# Recognition of a Bacterial DJ-1 Family Protein by a Nanobody

## The target and its site

The target is a bacterial member of the DJ-1 family, named after a human protein linked to inherited Parkinson's disease.

Target sequence: MPTALVILANGFEDIEAMTIIDILRRGDIDVTVAGLESLSITSAHNTTISVTETLADNHDEIFDTVILPGGEPGTTHLENSREVETVIKNHHAQGKLIAAICAAPRVLDKIGIISGKRATSYPAFKEAMTSCNYSEEAVVVDDNLITSRGPATAHQFAFAILENLNSITKVNELKEAMLYNA

The binder is a nanobody, a single antibody domain that reaches its target through three loops, CDR1 to CDR3. Residues are numbered sequentially along each chain.

Starting nanobody: EVQLQASGGGFVQPGGSLRLSCAASGYTLSYLGVGWFRQAPGKEREFVSAIGPEALGRTYYADSVKGRFTISRDNSKNTVYLQMNSLRAEDTATYYCAPRFSEYLPELEEFYVYWGQGTQVTVSS

Predicted complex (target, then binder):
């Protein structure tokens, strides 16, 4: 069973986080949802969720993918965390899939792992994303990097991750079961 | 890094006017909400006004400034303005602007994460 780490900070984007977790778990991915600093994390729209693990509990573990949902202040908290930087760099060095959506691709640019790669983000941050080949497609896949634009592209983003970790056949079965194209 | 800079403060007599500016560098402000807060010495930071992303466009005001202050956006200059009219001594404070993604509960300070240097407004005879 492929493994995924989803890192949630206070101010995470509700639709992005839940869509990623839900779709990947339906897709037979072993998803660890880690709070950045706390087991109680409040979203960008003031919904509080409980998780069972923090990033520190998973600091040394290597996952098949690490996934950063967007949102503010969530992205700013991720961006300012040296633990997040370390985890991303360790997974990048081992060729693991790194995925970020909305504001979160900005974190990958700051870390310095997207230079010369195709990537996207929430449009507000296009100018901040100076090191990559910026695209405005809903989901951008470049080798071991998957990026996307915002809440309304979260399903497409999660399906692209699932295709990488499993198969297009699994993605298509799940899309039908979830009424994605209804 | 994302940065917003507040400017345009100064000394003004009661009944006077000032226009504050909140300018962004490194990103496109039209996709974001912006809030104005103020803090007088010895007091907690309090909400003044907010404007949503251009696509949603709503404006919000604290009761204490409603009718006297007007928030607006100029996307060609990547700037948000706070026009302050009929100023009173109690408007004396350091004024800060900060970004956010959403208009939900615009008065809640915790949804604004970057607080740059503020601009001083002093209303005194």
């Amino acid at each position: 069973m492929p493994t995924a780490l989803v890192i949630l900070a206070n101010g995470f984007e509700d639709i992005e986080a839940m869509t990623i977790i839900d779709i990947l778990r339906r897709g037979d991915i072993d998803v660890t949802v880690a709070g950045l600093e706390s087991l109680s994390i409040t979203s960008a729209h003031n919904t509080t969720i409980s998780v069972t693990e923090t990033l520190a509990d998973n600091h040394d573990e290597i996952f098949d993918t690490v996934i950063l949902p967007g949102g503010e202040p969530g992205t700013t908290h991720l961006e300012n965390s040296r633990e997040v930087e370390t985890v991303i760099k360790n997974h990048h060095a081992q060729g693991k899939l790194i995925a970020a959506i909305c504001a979160a691709p900005r974190v990958l640019d700051k870390i310095g792992i997207i230079s010369g790669k195709r990537a996207t983000s929430y449009p507000a941050f296009k100018e901040a994303m100076t090191s990559c080949n910026y695209s405005e497609e809903a989901v951008v896949v470049d080798d071991n990097l998957i990026t996307s634009r915002g809440p309304a592209t979260a399903h497409q983003f999660a399906f692209a991750i699932l295709e990488n970790l499993n198969s297009i056949t699994k993605v298509n079965e799940l899309k039908e079961a979830m009424l994605y194209n209804a | 890094e994302v940065q917003l800079q507040a400017s345009g403060g100064g000394f003004v007599q009661p009944g006077g006017s000032l226009r504050l500016s909140c300018a962004a560098s490194g990103y496109t402000l039209s996709y974001l909400g912006v809030g104005w807060f103020r803090q007088a010495p010895g007091k907690e930071r309090e909400f003044v006004s907010a404007i949503g992303p251009e696509a949603l466009g709503r404006t919000y005001y604290a009761d204490s400034v409603k009718g006297r202050f007007t928030i607006s956006r100029d996307n060609s200059k990547n700037t948000v303005y706070l026009q302050m009219n009929s100023l009173r001594a109690e408007d004396t404070a350091t004024y800060y602007c900060a970004p956010r993604f959403s208009e939900y509960l615009p008065e809640l300070e915790e949804f604004y994460v970057y607080w740059g240097q503020g601009t001083q407004v002093t209303v005194s005879s």

The site combines several kinds of surface. Target residues Thr42 to Asn46 form one edge, Gly71 to Pro73 a central loop, and Tyr122 to Phe125 a largely nonpolar stretch. Nearby helices add acidic Glu79 and basic Arg106 and Lys110. Both the structures and the verdicts on binding described here come from computation; nothing has been measured at the bench. Each mutant is compared with the template, the best design so far, and replaces it only if predicted to bind better.

## CDR3 aromatics and the CDR1 loop

The first mutant, Phe101Trp/Phe111Gln, changes two CDR3 aromatics. Phe101 lies against the target's Glu72, Cys102, Ala103, Tyr122 and Phe125; Phe111 covers target Ala44 and Asn46. Predicted engagement of the target by this variant persists nearly unchanged, so the template stays. Trp101 keeps most of the old contacts and adds target Glu13, Gly71 and Pro151, while Gln111 keeps only Ala44. The wide aromatic surface of Trp101 may offset the smaller contact at 111.

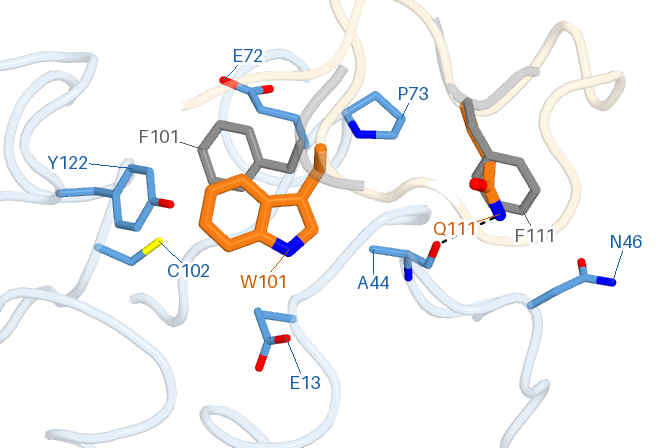
Phe101Trp and Phe111Gln near target residues Glu72, Cys102, Tyr122 and Ala44, with old side chains in gray, new ones in orange and the target's residues in blue. These views use one predicted model apiece and draw its polar contacts as dashes; only those that persist from model to model count as bonds in the text.

The next mutant is Gly26Tyr/Tyr104Gln/Phe111His. Gly26, in CDR1, pairs backbone to backbone with target Ala128; Tyr104 rests on target His45, and Phe111 on Ala44 and Asn46. With these substitutions, the predicted hold of the binder on the target loosens greatly, and the template is kept. The model finds no reliable placement for the mutant, so its contacts cannot be read. One possible reason is that a large side chain at 26 crowds the close backbone pairing.

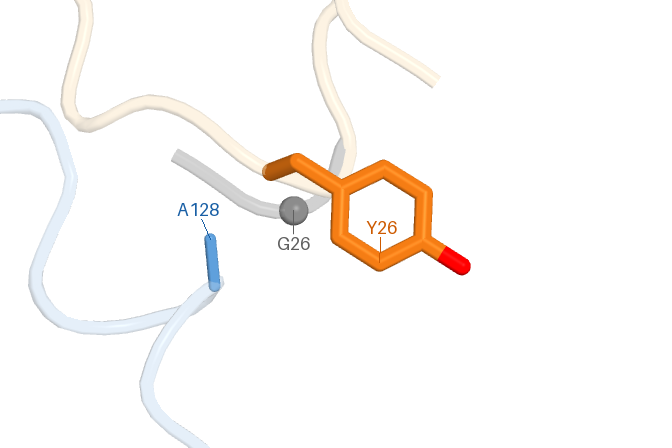
Gly26Tyr beside target residue Ala128.

Tyr31Phe/Ser102Tyr/Phe111Asn touches both loops. Tyr31 bonds through its backbone to target Tyr122 and lies over Tyr122, Pro123 and Ala124. Ser102 hydrogen-bonds to target His45, and Phe111 covers Ala44 and Asn46. Scored against the target, the variant shows a large predicted loss in affinity; the template stands. Phe31 retains every listed contact. Tyr102 spreads over target Ala44, His45, Gly71 and Glu72 but lacks the hydrogen bond, and Asn111 only grazes Pro73. The small, polar Asn111 probably gives up useful nonpolar contact.

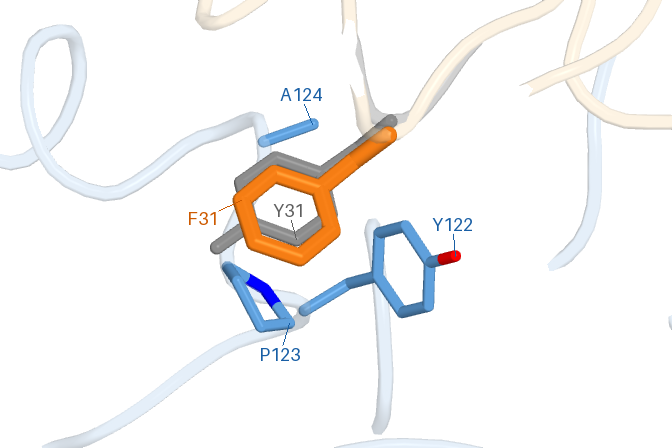
Tyr31Phe over target residues Tyr122, Pro123 and Ala124.

Tyr31Phe returns in Tyr31Phe/Tyr104Arg/Val113His. Here Tyr104 again starts on target His45, and Val113, late in CDR3, on target Pro73 and Thr76. After these substitutions, the binder is predicted to hold on to the target far more loosely than the template does, and the mutant is set aside. No dependable pose emerges. Exchanging an aromatic ring for a charged chain at 104 may contribute, but the three changes cannot be separated.

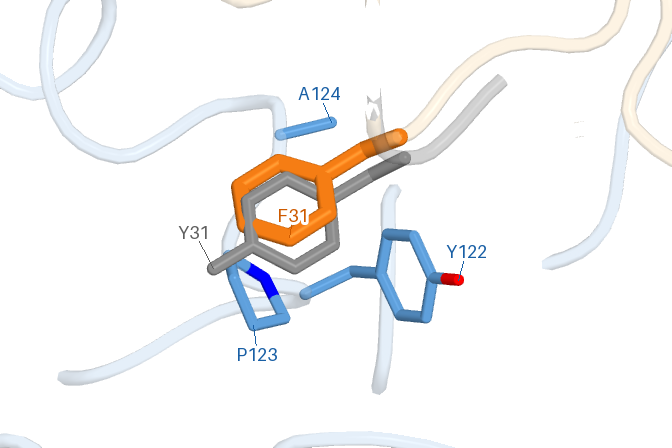
Tyr31Phe laid onto the earlier design's pose, near target residues Tyr122, Pro123 and Ala124.

## The His45 contact and its neighbours

Thr28Asn/Ser102His/Tyr104Phe alters a CDR1 residue that pairs backbone to backbone with target Ala124, together with the two CDR3 residues that meet target His45. Modelled engagement of the target by this variant wanes, and the template remains. Yet Asn28 keeps its pairing, His102 keeps the hydrogen bond and adds Ala44, and Phe104 still rests on His45. Elsewhere, Phe101 leaves target Cys102 and Phe111 leaves Asn46. These small losses are the only visible clue, and they do not fully explain the result.

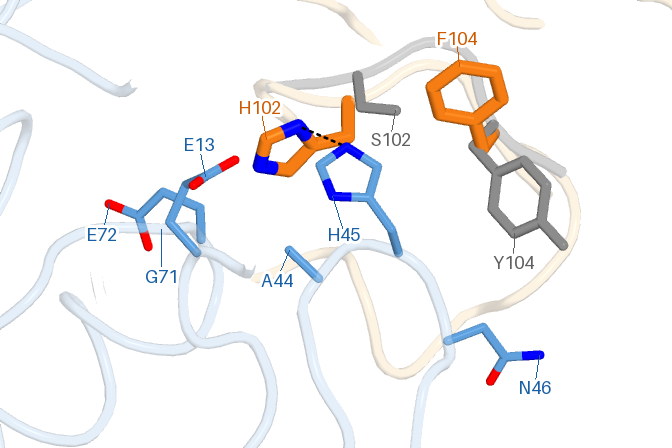
Ser102His and Tyr104Phe around target residues Ala44, His45 and Asn46.

Tyr27Asp/Phe111Arg/Val113Leu alters Tyr27, which lies on target Phe125, as well as Phe111 on Ala44 and Asn46, and Val113 on Pro73 and Thr76. With this set, the hold of the binder on the target is predicted to loosen severely; the template is retained. The model gives no trustworthy pose. Two charged side chains now stand where aromatic rings made nonpolar contact, a plausible source of the loss.

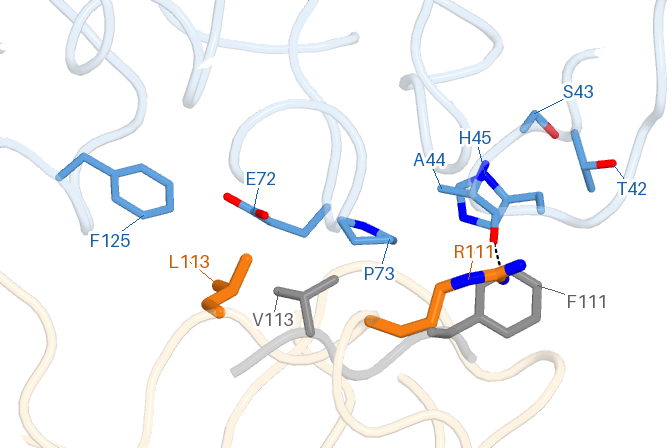
Phe111Arg and Val113Leu near target residues Ala44, Glu72 and Pro73.

Gly57Asp/Phe111Gln/Val113Asp includes a CDR2 position, Gly57, with no steady contact to the target; Phe111 and Val113 start as before. Scored against the target, the variant shows a predicted loss in affinity, so the template carries on. Asp57 still finds no steady partner, Gln111 merely brushes Ala44, and Asp113 keeps Pro73 but not Thr76. Asp113 also brings negative charge close to the target's acidic Glu72, which is probably unfavorable.

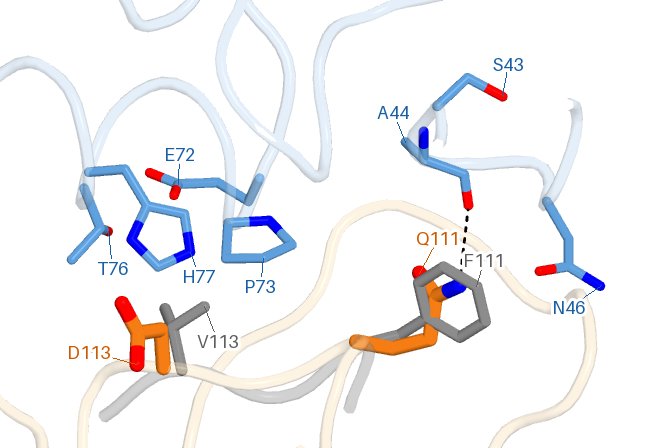
Val113Asp and Phe111Gln among target residues Ala44, Asn46, Glu72, Pro73 and Thr76.

## The CDR1 contacts with Ala128 and Phe125

Gly26Asn/Leu32Tyr changes the glycine paired with target Ala128 and a leucine resting on target Ala124. After the change, the binder is expected to hold on to the target more loosely than the template does, and the template is kept. Asn26 only skims Glu127 and Ala128, and its backbone pairing disappears. Tyr32 shifts from Ala124 to Phe125. The added side chain at 26 may interfere with the pairing.

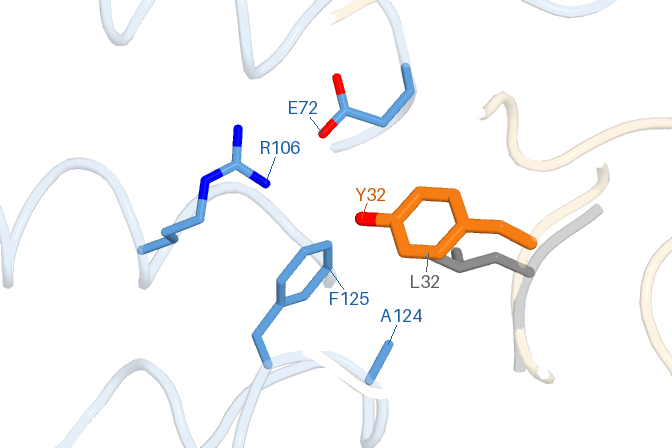
Leu32Tyr near target residues Ala124 and Phe125.

Tyr27Lys/Tyr104Arg replaces two tyrosines, one lying on target Phe125 and the other on His45. Computed engagement of the target by this variant wanes sharply, leaving the template in place. No firm pose supports a contact-by-contact account. Both positions exchange an aromatic ring for a positively charged chain, which is likely to weaken nonpolar contact.

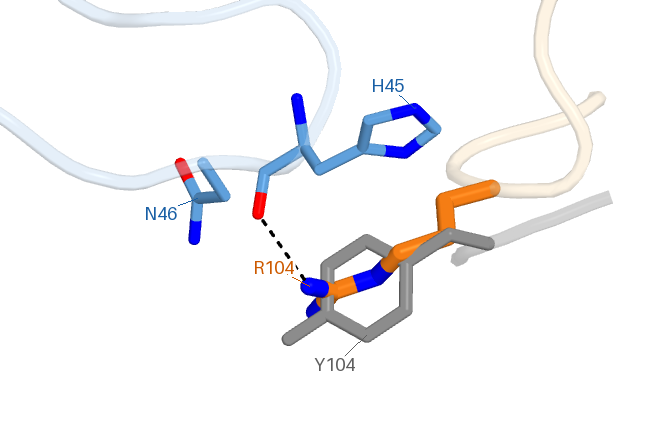
Tyr104Arg near target residues His45 and Asn46.

Gly26Ala/Leu105Phe/Val113Gln alters the Ala128 pairing once more, along with Leu105, which just reaches target Asn46, and Val113 on Pro73 and Thr76. With these three, the predicted hold of the binder on the target loosens markedly; the template goes forward. The pose is unreliable, and the contacts leave the result unexplained.

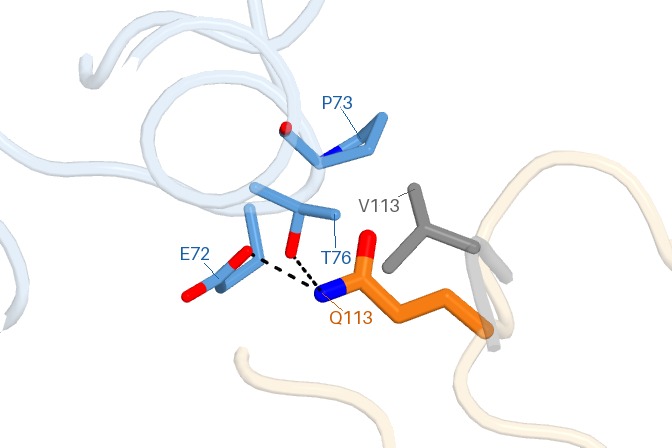
Val113Gln near target residues Glu72, Pro73 and Thr76.

Tyr27Asn/Ser102Ile exchanges the ring on target Phe125 for a small polar group, and the serine bonded to His45 for a branched nonpolar one. Scored against the target, the variant shows a large predicted loss in affinity, and the template is unchanged. Again no pose can be trusted. Isoleucine's side chain cannot hydrogen-bond to His45, so a lost bond may be part of the cause.

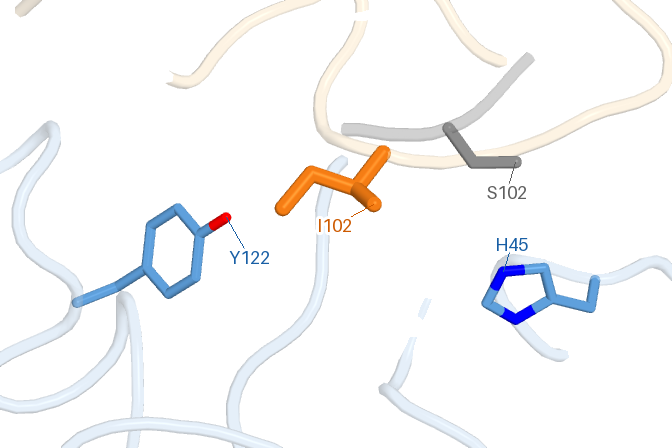
Ser102Ile near target residues His45 and Tyr122.

## Phe101 and the Glu72 loop

Tyr31His/Phe101Asn/Phe111Trp changes three aromatics: Tyr31 over target Tyr122 to Ala124, Phe101 against Glu72, Cys102, Ala103, Tyr122 and Phe125, and Phe111 on Ala44 and Asn46. After these substitutions, the binder is predicted to hold on to the target far more loosely than the template, which therefore stays. No settled pose is available. Small, polar Asn101 probably cannot replace the broad nonpolar contact of phenylalanine.

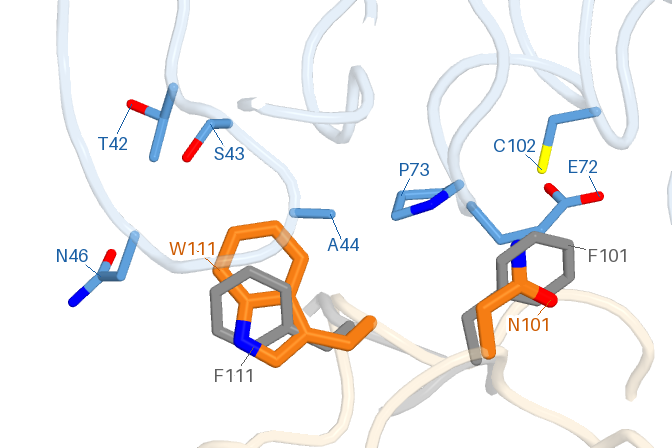
Phe111Trp and Phe101Asn near target residues Ala44, Asn46, Glu72 and Cys102.

Phe101Asp/Tyr104Arg/Leu105Tyr works along the same loop, starting from Phe101's broad contact, Tyr104 on His45 and Leu105 at the edge of Asn46. Predicted engagement of the target by this variant wanes, and the template is retained. Asp101 hydrogen-bonds to the backbone of target Glu72 and touches Gly71, but no longer meets Cys102, Ala103, Tyr122 or Phe125. Arg104 finds no steady partner, while Tyr105 rests on Asn46. The new bond probably does not repay the nonpolar contact lost at 101.

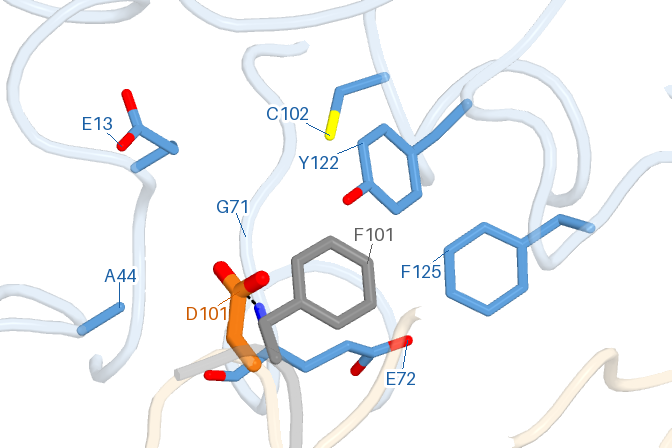
Phe101Asp near target residues Gly71, Glu72, Cys102, Tyr122 and Phe125.

## The end of CDR3

Val113Ser/Tyr114Arg changes Val113, on target Pro73 and Thr76, and its neighbor Tyr114, which has no steady contact. With this pair, the hold of the binder on the target is predicted to tighten, and the mutant becomes the new template. Ser113 hydrogen-bonds to target Glu72 and Thr76. Arg114 forms salt bridges with Glu72 and Glu79 and a hydrogen bond to Thr76, although it sits near like-charged Arg106. Binder Tyr27 also gains a hydrogen bond to Arg106. Opposite charges offer a likely reason, though the two substitutions are not tested apart.

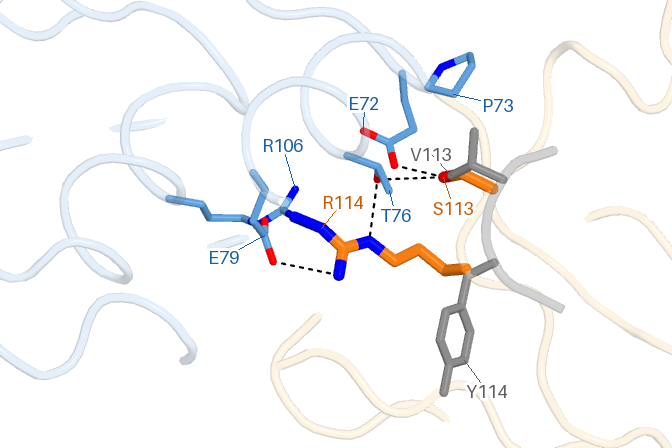
Tyr114Arg and Val113Ser among target residues Glu72, Thr76, Glu79 and Arg106.

Arg100Lys/Phe101Leu/Ser113Gly builds on that template. Arg100 only grazes target Ala44; Phe101 now lies on Gly71, Glu72, Cys102, Ala103 and Phe125; Ser113 bonds to Glu72 and Thr76. Scored against the target, the variant shows a predicted gain in affinity and becomes the template in turn. Lys100 has no steady contact. Leu101 covers Gly71, Glu72, Tyr122 and Phe125, while Gly113 barely reaches its old partners. Hydrogen bonds from Ser113, from Tyr27 to Arg106 and from Arg114 to Thr76 are lost, so the contacts do not readily explain the gain. Leucine does at least keep position 101 nonpolar.

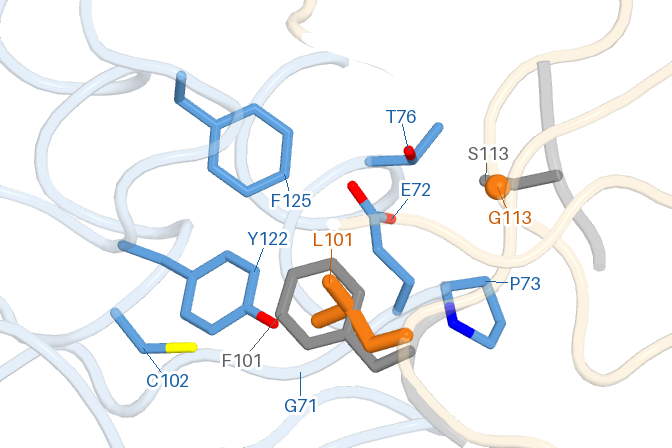
Phe101Leu and Ser113Gly near target residues Gly71, Glu72, Pro73, Thr76 and Phe125.

This last mutant is the best design overall, and its predicted advantage over the starting nanobody is large.

Final nanobody: EVQLQASGGGFVQPGGSLRLSCAASGYTLSYLGVGWFRQAPGKEREFVSAIGPEALGRTYYADSVKGRFTISRDNSKNTVYLQMNSLRAEDTATYYCAPKLSEYLPELEEFYGRWGQGTQVTVSS

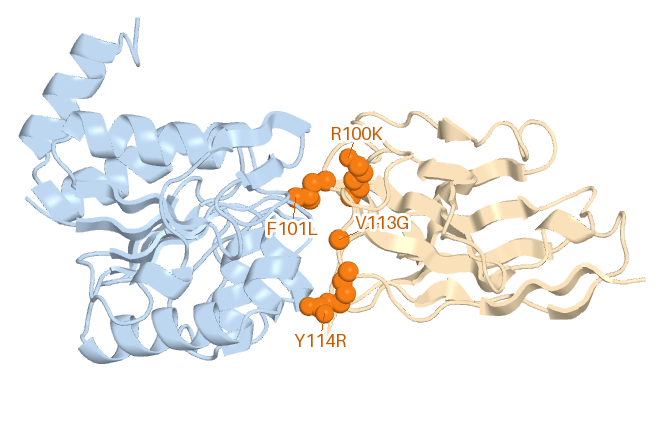
The whole final complex, with the target in pale blue, the binder in pale orange and the side chains that differ from the start as orange spheres.

## What this target wants from a binder

The predictions favor a CDR1 that keeps Gly26 and Thr28 paired by backbone to the target's Ala128 and Ala124. All three replacements of Gly26 accompany losses, so side chains there look risky. Tyr27 on Phe125, Tyr31 over Tyr122 to Ala124, and Leu32 on Ala124 complete this surface. Asp, Lys and Asn at 27 all appear in much weaker mutants, but always with other changes.

In CDR3, position 101 favors a sizeable nonpolar side chain: Leu appears in the best design and Trp in a mutant that holds level, whereas Asn and Asp accompany losses. Ser102, small and able to hydrogen-bond to His45, and aromatic Tyr104 are best left alone on present evidence. Phe111 suits Ala44 and Asn46; Gln is tolerated in one combination but not in another, and His, Asn, Arg and Trp all accompany large losses.

Near the target's acidic Glu72 and Glu79, the predictions favor a positive charge at 114. In the final model, Arg114 forms a salt bridge with Glu79 and a hydrogen bond to Asn80, despite the nearby positive charge of Lys110. Beside it, small Ser or Gly at 113 appears in the improved designs, while His, Leu, Gln and Asp accompany losses. Because these substitutions arrive in groups, their separate contributions remain open. What to avoid is clearer: charge in place of the aromatics at 27, 104 and 111, and negative charge facing Glu72.